Student: The target is Thioesterase-3 from Oceanospirillaceae, with this sequence: MSSQIKVRGFHIDVYQHVNNGRYMEFLEEARWEFMDHTGFAEKIAALGLSMVVVNTNINYRRPAVIHDVLDLGIRVAKIGSKSAVFEQTVTRQKDGATEMVVDATVTFCVMDPVAEKAVPLEGEIRTILEQVAEEAGA

The starting minibinder is: SSNLTEAEAERLFRELADELMRISTRAFAAGDAVTVTQDLVFKRSGENRVELSERRESPNTRIYTATMVTPRATLSMRVRIVRR

A model of the two together, with the target as the first chain:
Amino acid sequence: MSSQIKVRGFHIDVYQHVNNGRYMEFLEEARWEFMDHTGFAEKIAALGLSMVVVNTNINYRRPAVIHDVLDLGIRVAKIGSKSAVFEQTVTRQKDGATEMVVDATVTFCVMDPVAEKAVPLEGEIRTILEQVAEEAGA
Amino acid sequence: SSNLTEAEAERLFRELADELMRISTRAFAAGDAVTVTQDLVFKRSGENRVELSERRESPNTRIYTATMVTPRATLSMRVRIVRR
Repeated sequence: MSSQIKVRGFHIDVYQHVNNGRYMEFLEEARWEFMDHTGFAEKIAALGLSMVVVNTNINYRRPAVIHDVLDLGIRVAKIGSKSAVFEQTVTRQKDGATEMVVDATVTFCVMDPVAEKAVPLEGEIRTILEQVAEEAGA
Repeated sequence: SSNLTEAEAERLFRELADELMRISTRAFAAGDAVTVTQDLVFKRSGENRVELSERRESPNTRIYTATMVTPRATLSMRVRIVRR
């Protein structure tokens, strides 16, 4: 699954490229779009649960500048017993080649807000994640 | 300090996180390799506090870490900078 953002002047810092903090916002929006598109957000809400990010690792590879078109990629890379991992990318096309701007991993749990505990990834929640992982990998 | 309300700790942590992100951007603009890591660990004890640390992992590697502790969780942000 992917989406696009065009870099605007308000993304740019004094160094004339996208501020590193802006990439975190892009990655978060991509995760929300994924959850809406797949129905995961709706299923989690219906069960009275919430998604919580517990770790991010973001590698800044190449700067992006005004007018760049950034492709935001996301896939389910791993489904564990109590957590799952997104692999997310920010890329652009330049001179006929794909360039990596940012790559990241994002680990999340599903939380029961009443019990204040992460729940096992089982049942309907796991079925959705596995289906999405298969579809995105095709 | 240990006298912070949770709201004050959140505000201070956000300010430190913003500063760390500015540091990361400056280092990246200078050609250094940059990785930013964030962690959330749930816990059931502790008083509100916010800490900032800097350490040299090796001659070419610096790590800046901001940490917020509340009774419910520890949230940290690390910026790892490797010179060329």

Tutor: The structures and binding effects we discuss are all computed, not measured.

Student: The first candidate makes the binder swaps F28W and F42M. What happens?

Tutor: Phe28, on the binder's first helix, rests against the target's Tyr60, Arg61, Arg62 and Pro63, while Phe42, on its first strand, meets the target's Met111. The pair is expected to reduce affinity, so the starting design remains the baseline. Both new side chains keep the same partners. They may fit less snugly, but the contacts don't explain the loss.

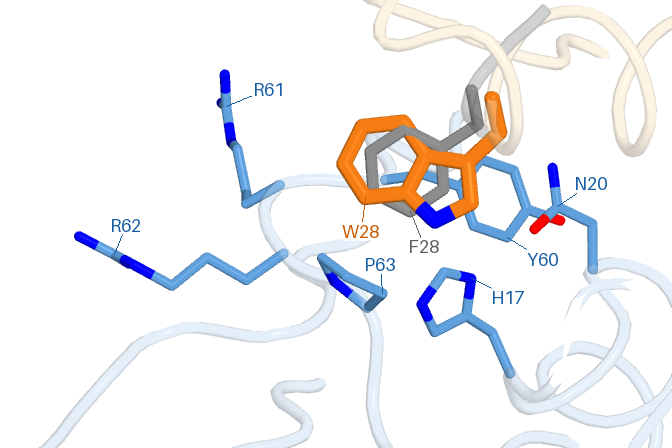
F28W beside the target's Tyr60, Arg61, Arg62 and Pro63, with the old side chain gray, the new one orange and target residues blue. Only one of the repeated predictions is pictured each time, with dashes for its possible hydrogen bonds; some don't hold up in repeat predictions, and the text doesn't count them.

Student: What about M21V with L40Y?

Tutor: The binder's helical Met21 touches the target's Asn20, Gly21 and Met24. Its strand residue Leu40 meets the target's Val54 through both side-chain packing and a backbone hydrogen bond. Expected affinity hardly moves, and the baseline stays. Val21 reaches only Met24, while Tyr40 keeps the old contacts and adds the target's Val52, so a loss and a gain may cancel.

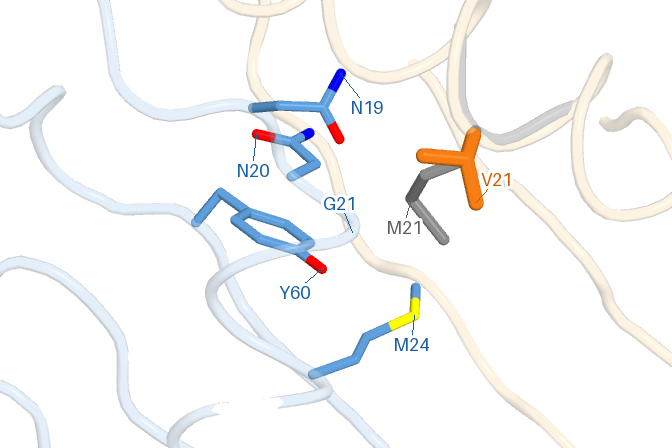
M21V with the target's Asn20, Gly21 and Met24.

Student: And L12R with R78S?

Tutor: Neither Leu12, on the binder's first helix, nor Arg78, on its fourth strand, has a lasting contact with the target. These swaps are expected to enhance affinity, and both enter the baseline. The new residues also stay off the target, so direct contacts offer no explanation. An effect on the binder's own fold is possible.

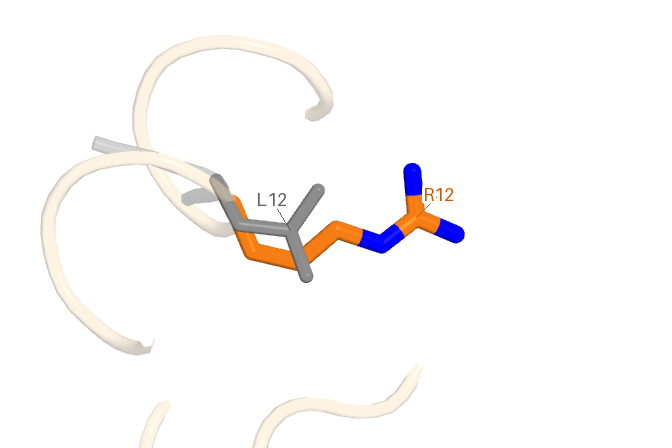
L12R, with no target residue near enough to draw.

Student: How does F28D fare alongside L40Y?

Tutor: The binder's Phe28 lies along the target's Tyr60 to Pro63, and its Leu40 against the target's Val54. Here the change is expected to reduce affinity, and we keep the baseline. Tyr40 behaves as before, but Asp28 only grazes the target. Since Tyr40 appeared in a neutral candidate, suspicion falls on Asp28: a short, charged group cannot replace a ring's broad nonpolar face.

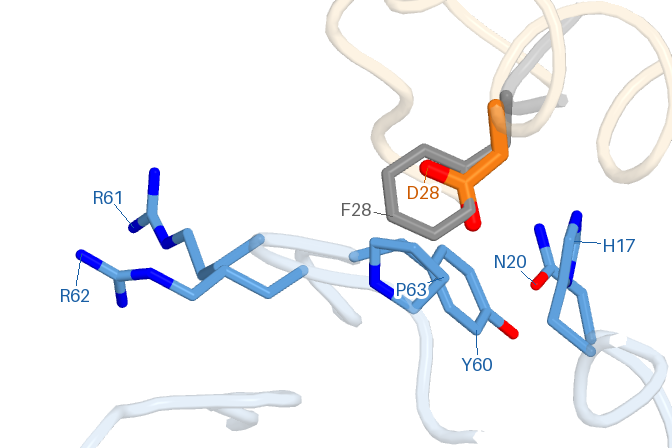
F28D near the target's His17, Asn20, Tyr60 and Pro63.

Student: What do A29V and V34R do?

Tutor: The binder's helical Ala29 touches the target's Tyr15 and His17. Val34, on the binder's first strand, nestles against the target's Tyr60 and hydrogen-bonds to it backbone to backbone. This candidate is expected to reduce affinity sharply and is dropped. Arg34 keeps the backbone bond but loses the packing, and the binder's Val29 and Thr25 both lose Tyr15. Poorer coverage of these tyrosines is a plausible cause.

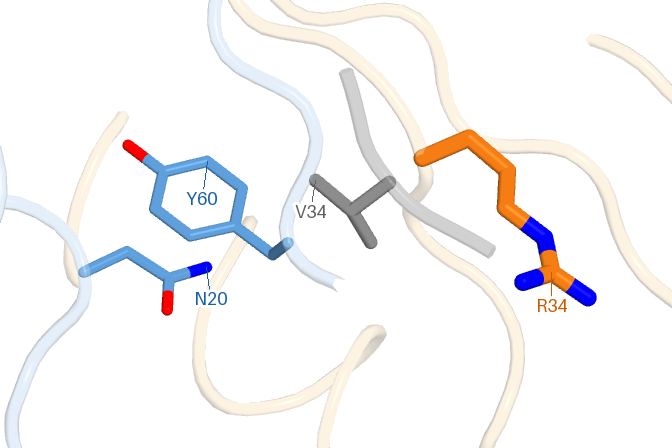
V34R with the target's Asn20 and Tyr60.

Student: Suppose we make Q38K and R84M.

Tutor: The binder's strand residue Gln38 touches the target's Met24, and its backbone bonds to the target's Asn55 and Thr56. Arg84, at the binder's tail, makes no regular contact. Affinity is expected to stay about level, so the baseline stands. Lys38 loses the Asn55 bond but retains Met24 and Thr56, and Met84 remains unengaged. Lysine's long hydrocarbon stem can probably stand in for glutamine's.

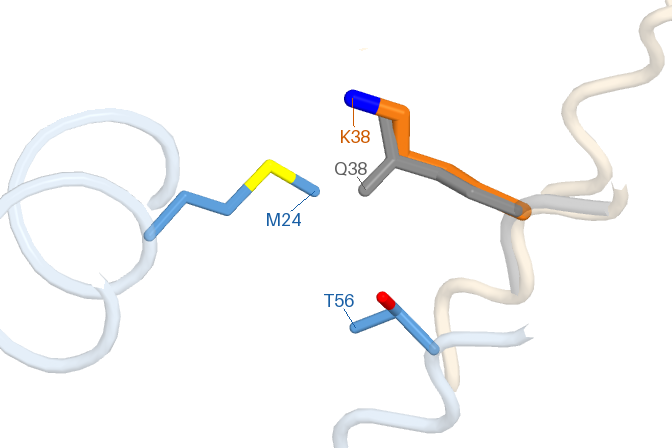
Q38K with the target's Met24 and Thr56.

Student: What comes of T25H with V34Q?

Tutor: The binder's helical Thr25 touches the target's Tyr15 and hydrogen-bonds to the backbone of its Asn20, while the binder's Val34 pairs with the target's Tyr60. The swaps are expected to reduce affinity greatly, and neither is kept. His25 gains a hydrogen bond to the target's Asp13 and touches its Tyr15, Asn19 and Asn20, but loses the Asn20 backbone bond. Gln34 still touches Tyr60 without bonding to its backbone. The new contacts apparently cannot make up for those lost bonds.

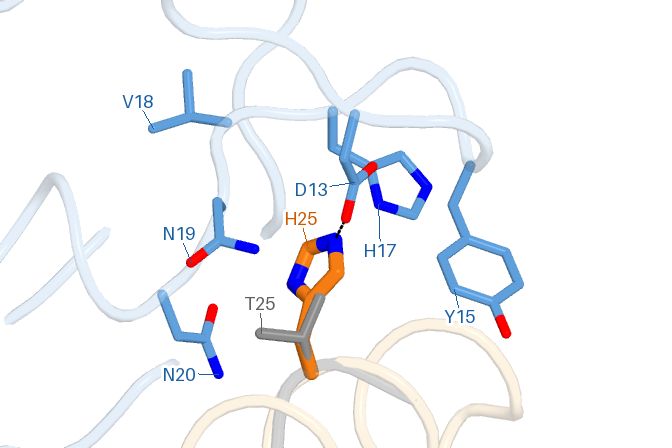
T25H among the target's Asp13, Tyr15, Asn19 and Asn20.

Student: And S24A together with F28E?

Tutor: On the binder's helix, Ser24 hydrogen-bonds to the target's Asn20, and Phe28 covers the target's Tyr60 to Pro63. The combination is expected to reduce affinity, leaving the baseline in place. Ala24, without a hydroxyl, only brushes Asn20, and the binder's Thr25 loses its bond there too. Glu28 bonds to Asn20 but abandons the ring's old patch, probably a poor trade.

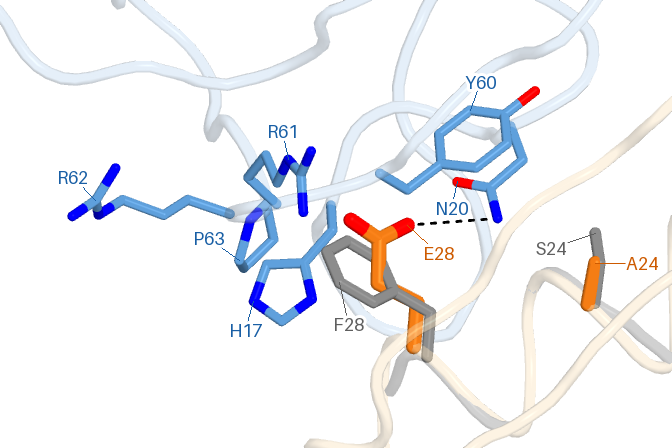
F28E and S24A with the target's Asn20, Tyr60 and Pro63.

Student: How about A29M and D39L?

Tutor: The binder's Ala29 sits by the target's Tyr15 and His17, and its strand residue Asp39 hydrogen-bonds to the target's Asn55. No real change in affinity is expected, so neither swap is adopted. Met29 keeps both neighbors and reaches the target's Pro63, while Leu39 merely skims Val54 and Asn55. Either the lost bond matters little or the added packing offsets it.

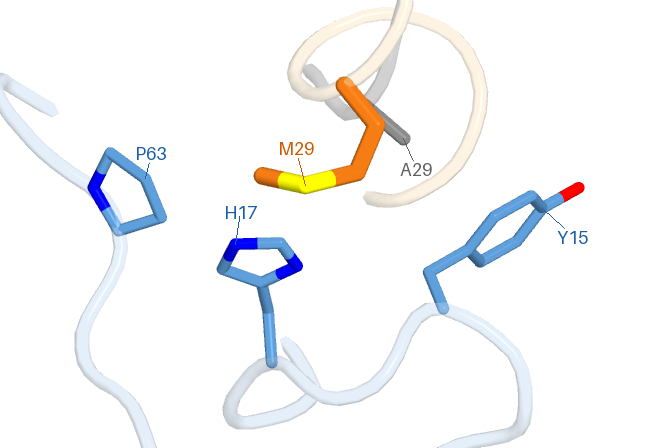
A29M with the target's Tyr15, His17 and Pro63.

Student: What follows from M21P with R72E?

Tutor: In this baseline the binder's Met21 touches the target's Asn20 and Met24, and its loop residue Arg72 has no consistent partner. This pair is expected to reduce affinity and is set aside. Pro21 meets only the target's Gly21, Glu72 finds no partner, and the binder's Gln38 and Leu40 lose packing. Valine at 21 appeared tolerable, so proline's tendency to distort helices may matter more than its size, though the charge reversal could contribute.

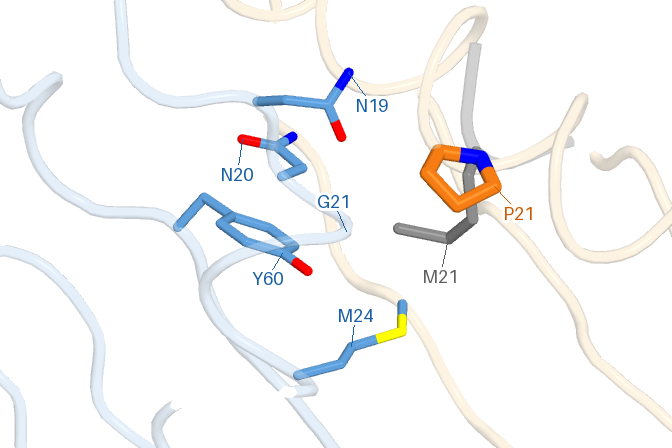
M21P with the target's Asn20, Gly21 and Met24.

Student: And if we combine R26K and D39E?

Tutor: The binder's helical Arg26 leans on the target's Tyr15, and its Asp39 bonds to the target's Asn55. Expected affinity is much the same, and the baseline carries on. Lys26 still meets Tyr15, as suits a similarly long, positive side chain. Glu39 loses the bond, which again suggests that it is dispensable.

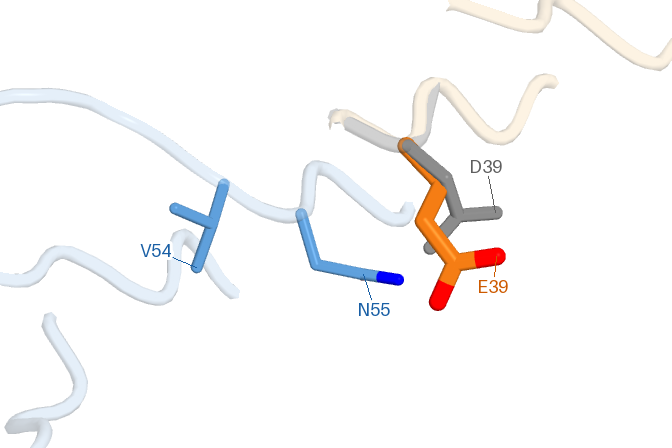
D39E near the target's Val54 and Asn55.

Student: What about D39F with F42V?

Tutor: Besides the binder's Asp39 bond to the target's Asn55, this involves the binder's Phe42, which now spans the target's Val52 and Met111. Together the swaps are expected to reduce affinity, so both are discarded. Phe39 lies against Asn55, and Val42 reaches only Met111. Other replacements at 39 appeared in neutral candidates, making the smaller nonpolar surface at 42 the likelier cause.

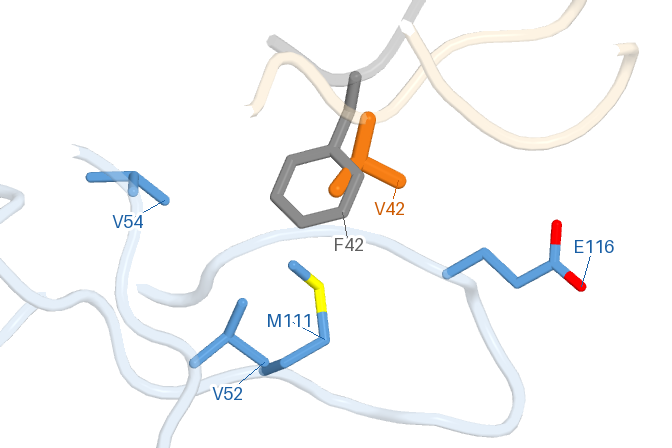
F42V with the target's Val52, Val54, Met111 and Glu116.

Student: How do V34A and V36I turn out?

Tutor: Both binder valines touch the target's Tyr60. Val36 also meets the target's Met24 and bonds to the backbone of its Ile58. The candidate is expected to reduce affinity, and the baseline holds. Ile36 preserves those contacts, whereas Ala34 retains only its backbone bond to Tyr60. Valine probably suits 34 because its branched side chain both favors a strand and covers the ring, though no candidate changes it alone.

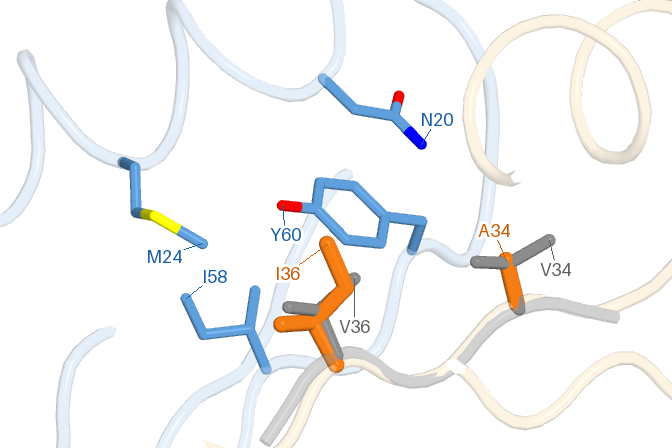
V36I and V34A with the target's Met24, Ile58 and Tyr60.

Student: What happens with R26P and T35K?

Tutor: The binder's Arg26 rests on the target's Tyr15, and its strand residue Thr35 hydrogen-bonds to the target's Asn59. These are expected to reduce affinity and are not carried forward. Lys35 gives up that bond and lies against the target's Asn57. Pro26 still meets Tyr15, but the binder's Thr25 and Ala29 no longer do. A distorted helix, the missing bond or both could be responsible.

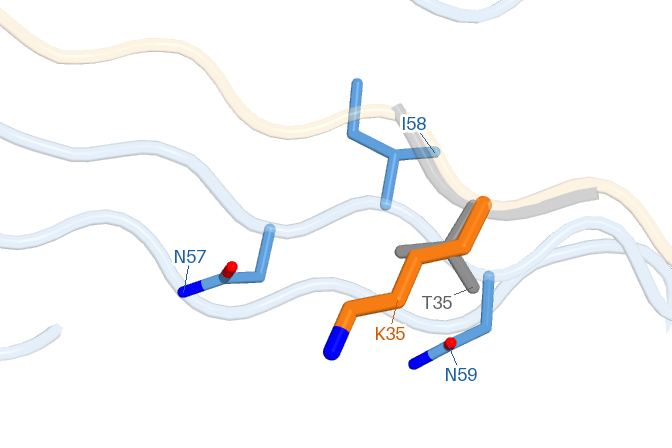
T35K with the target's Asn57, Ile58 and Asn59.

Student: And R26L with Q38V?

Tutor: The binder's Arg26 contacts the target's Tyr15, and its Gln38 contacts the target's Met24, Asn55 and Thr56. We keep the baseline, as this pair is expected to reduce affinity. Leu26 stays on Tyr15, but Val38 retains only the Thr56 backbone bond, and the binder's Val36 also loses Met24. Valine may be too short where lysine sufficed, although losing the charge at 26 could also count.

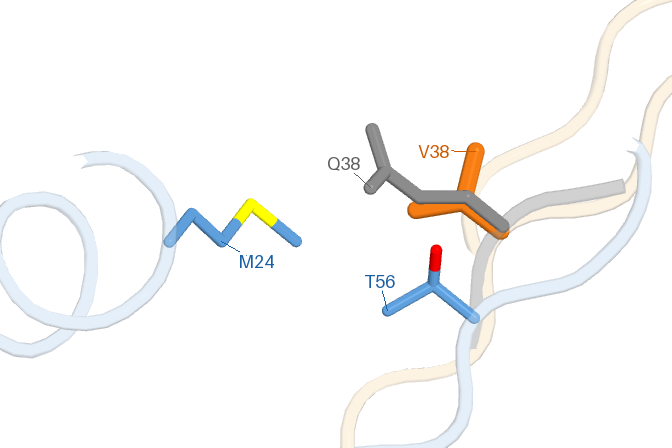
Q38V with the target's Met24 and Thr56.

Student: What do A17K and T25N bring?

Tutor: Ala17, on the binder's first helix, has no persistent target contact, while Thr25 touches the target's Tyr15 and bonds to the backbone of its Asn20. This candidate is expected to enhance affinity and becomes the baseline. Lys17 stays clear of the target. Asn25 keeps both interactions and also fits against Asn20, though the binder's Ser24 loses its backbone bond there and its Gln38 loses the target's Met24. A compact amide may fit where histidine lost the bond, but neither swap can take sole credit.

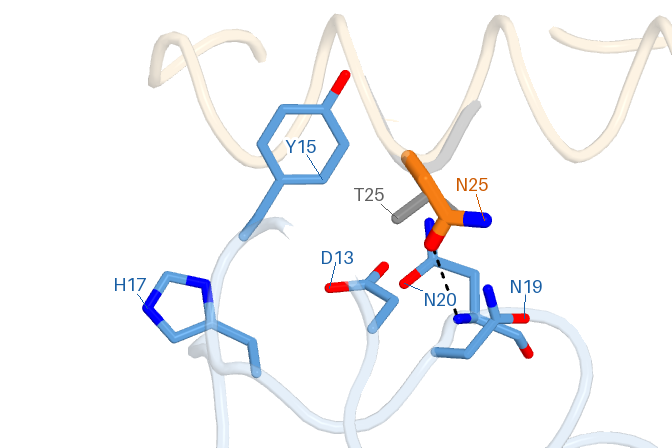
T25N with the target's Tyr15, Asn19 and Asn20.

Student: How about R72A and M77L?

Tutor: The binder's Arg72 now forms a salt bridge with the target's Glu116, and Met77, on its fourth strand, just grazes the target's Met24. Affinity is expected to be essentially unchanged, so the baseline remains. Ala72 loses the bridge, and Leu77 touches Met24 just as lightly. Both interactions appear peripheral.

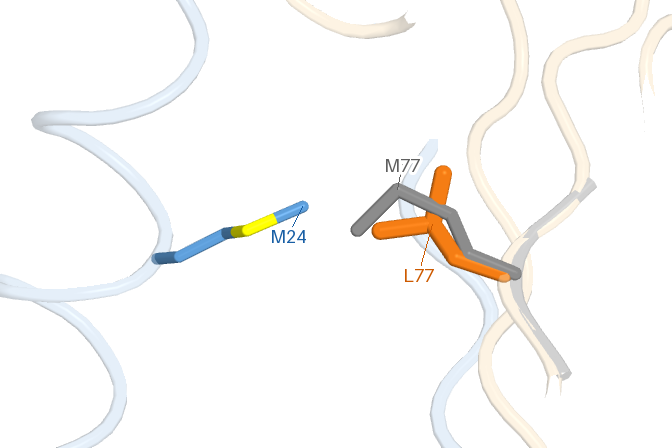
M77L near the target's Met24.

Student: Which design is best overall?

Tutor: The one carrying L12R, A17K, T25N and R78S, which together are expected to enhance affinity greatly over the start, with a confidently modelled interface. Its sequence is: SSNLTEAEAERRFRELKDELMRISNRAFAAGDAVTVTQDLVFKRSGENRVELSERRESPNTRIYTATMVTPRATLSMSVRIVRR

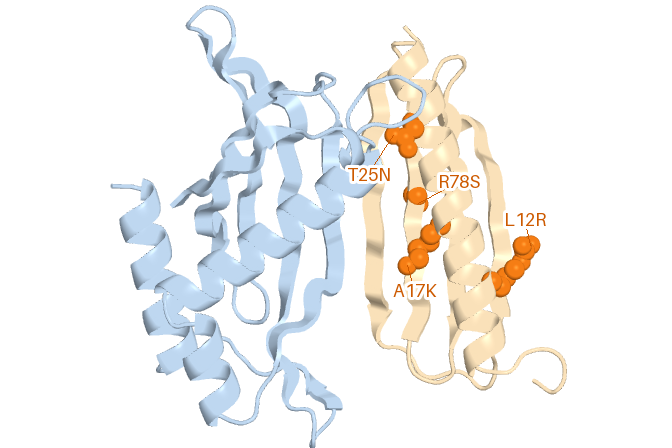
The final complex, with the target pale blue, the binder pale orange and side chains that differ from the start as orange spheres.

Student: So what does this target want from a binder?

Tutor: The predictions favor a binder strand whose positions 34, 36, 38 and 40 pair with the backbone of the target's Tyr60, Ile58, Thr56 and Val54. They favor valine at 34, a nonpolar residue at 36, a long side chain at 38, leucine or tyrosine at 40 and phenylalanine at 42, with Thr35 and Thr37 bonding to the target's Asn59 and Asn57.

On the binder's helix, they favor Phe28 against the target's Tyr60 to Pro63, Ser24 and Asn25 bonding to the target's Asn20, and arginine or lysine at 26 beside the target's Tyr15. Binder positions 39 and 72 look more forgiving, and positions away from the interface can matter too.

Since the swaps come in pairs, individual preferences are inferences, but the predictions argue against acidic residues at 28, prolines in the helix, histidine at 25, a smaller side chain at 42 and giving up valine at 34.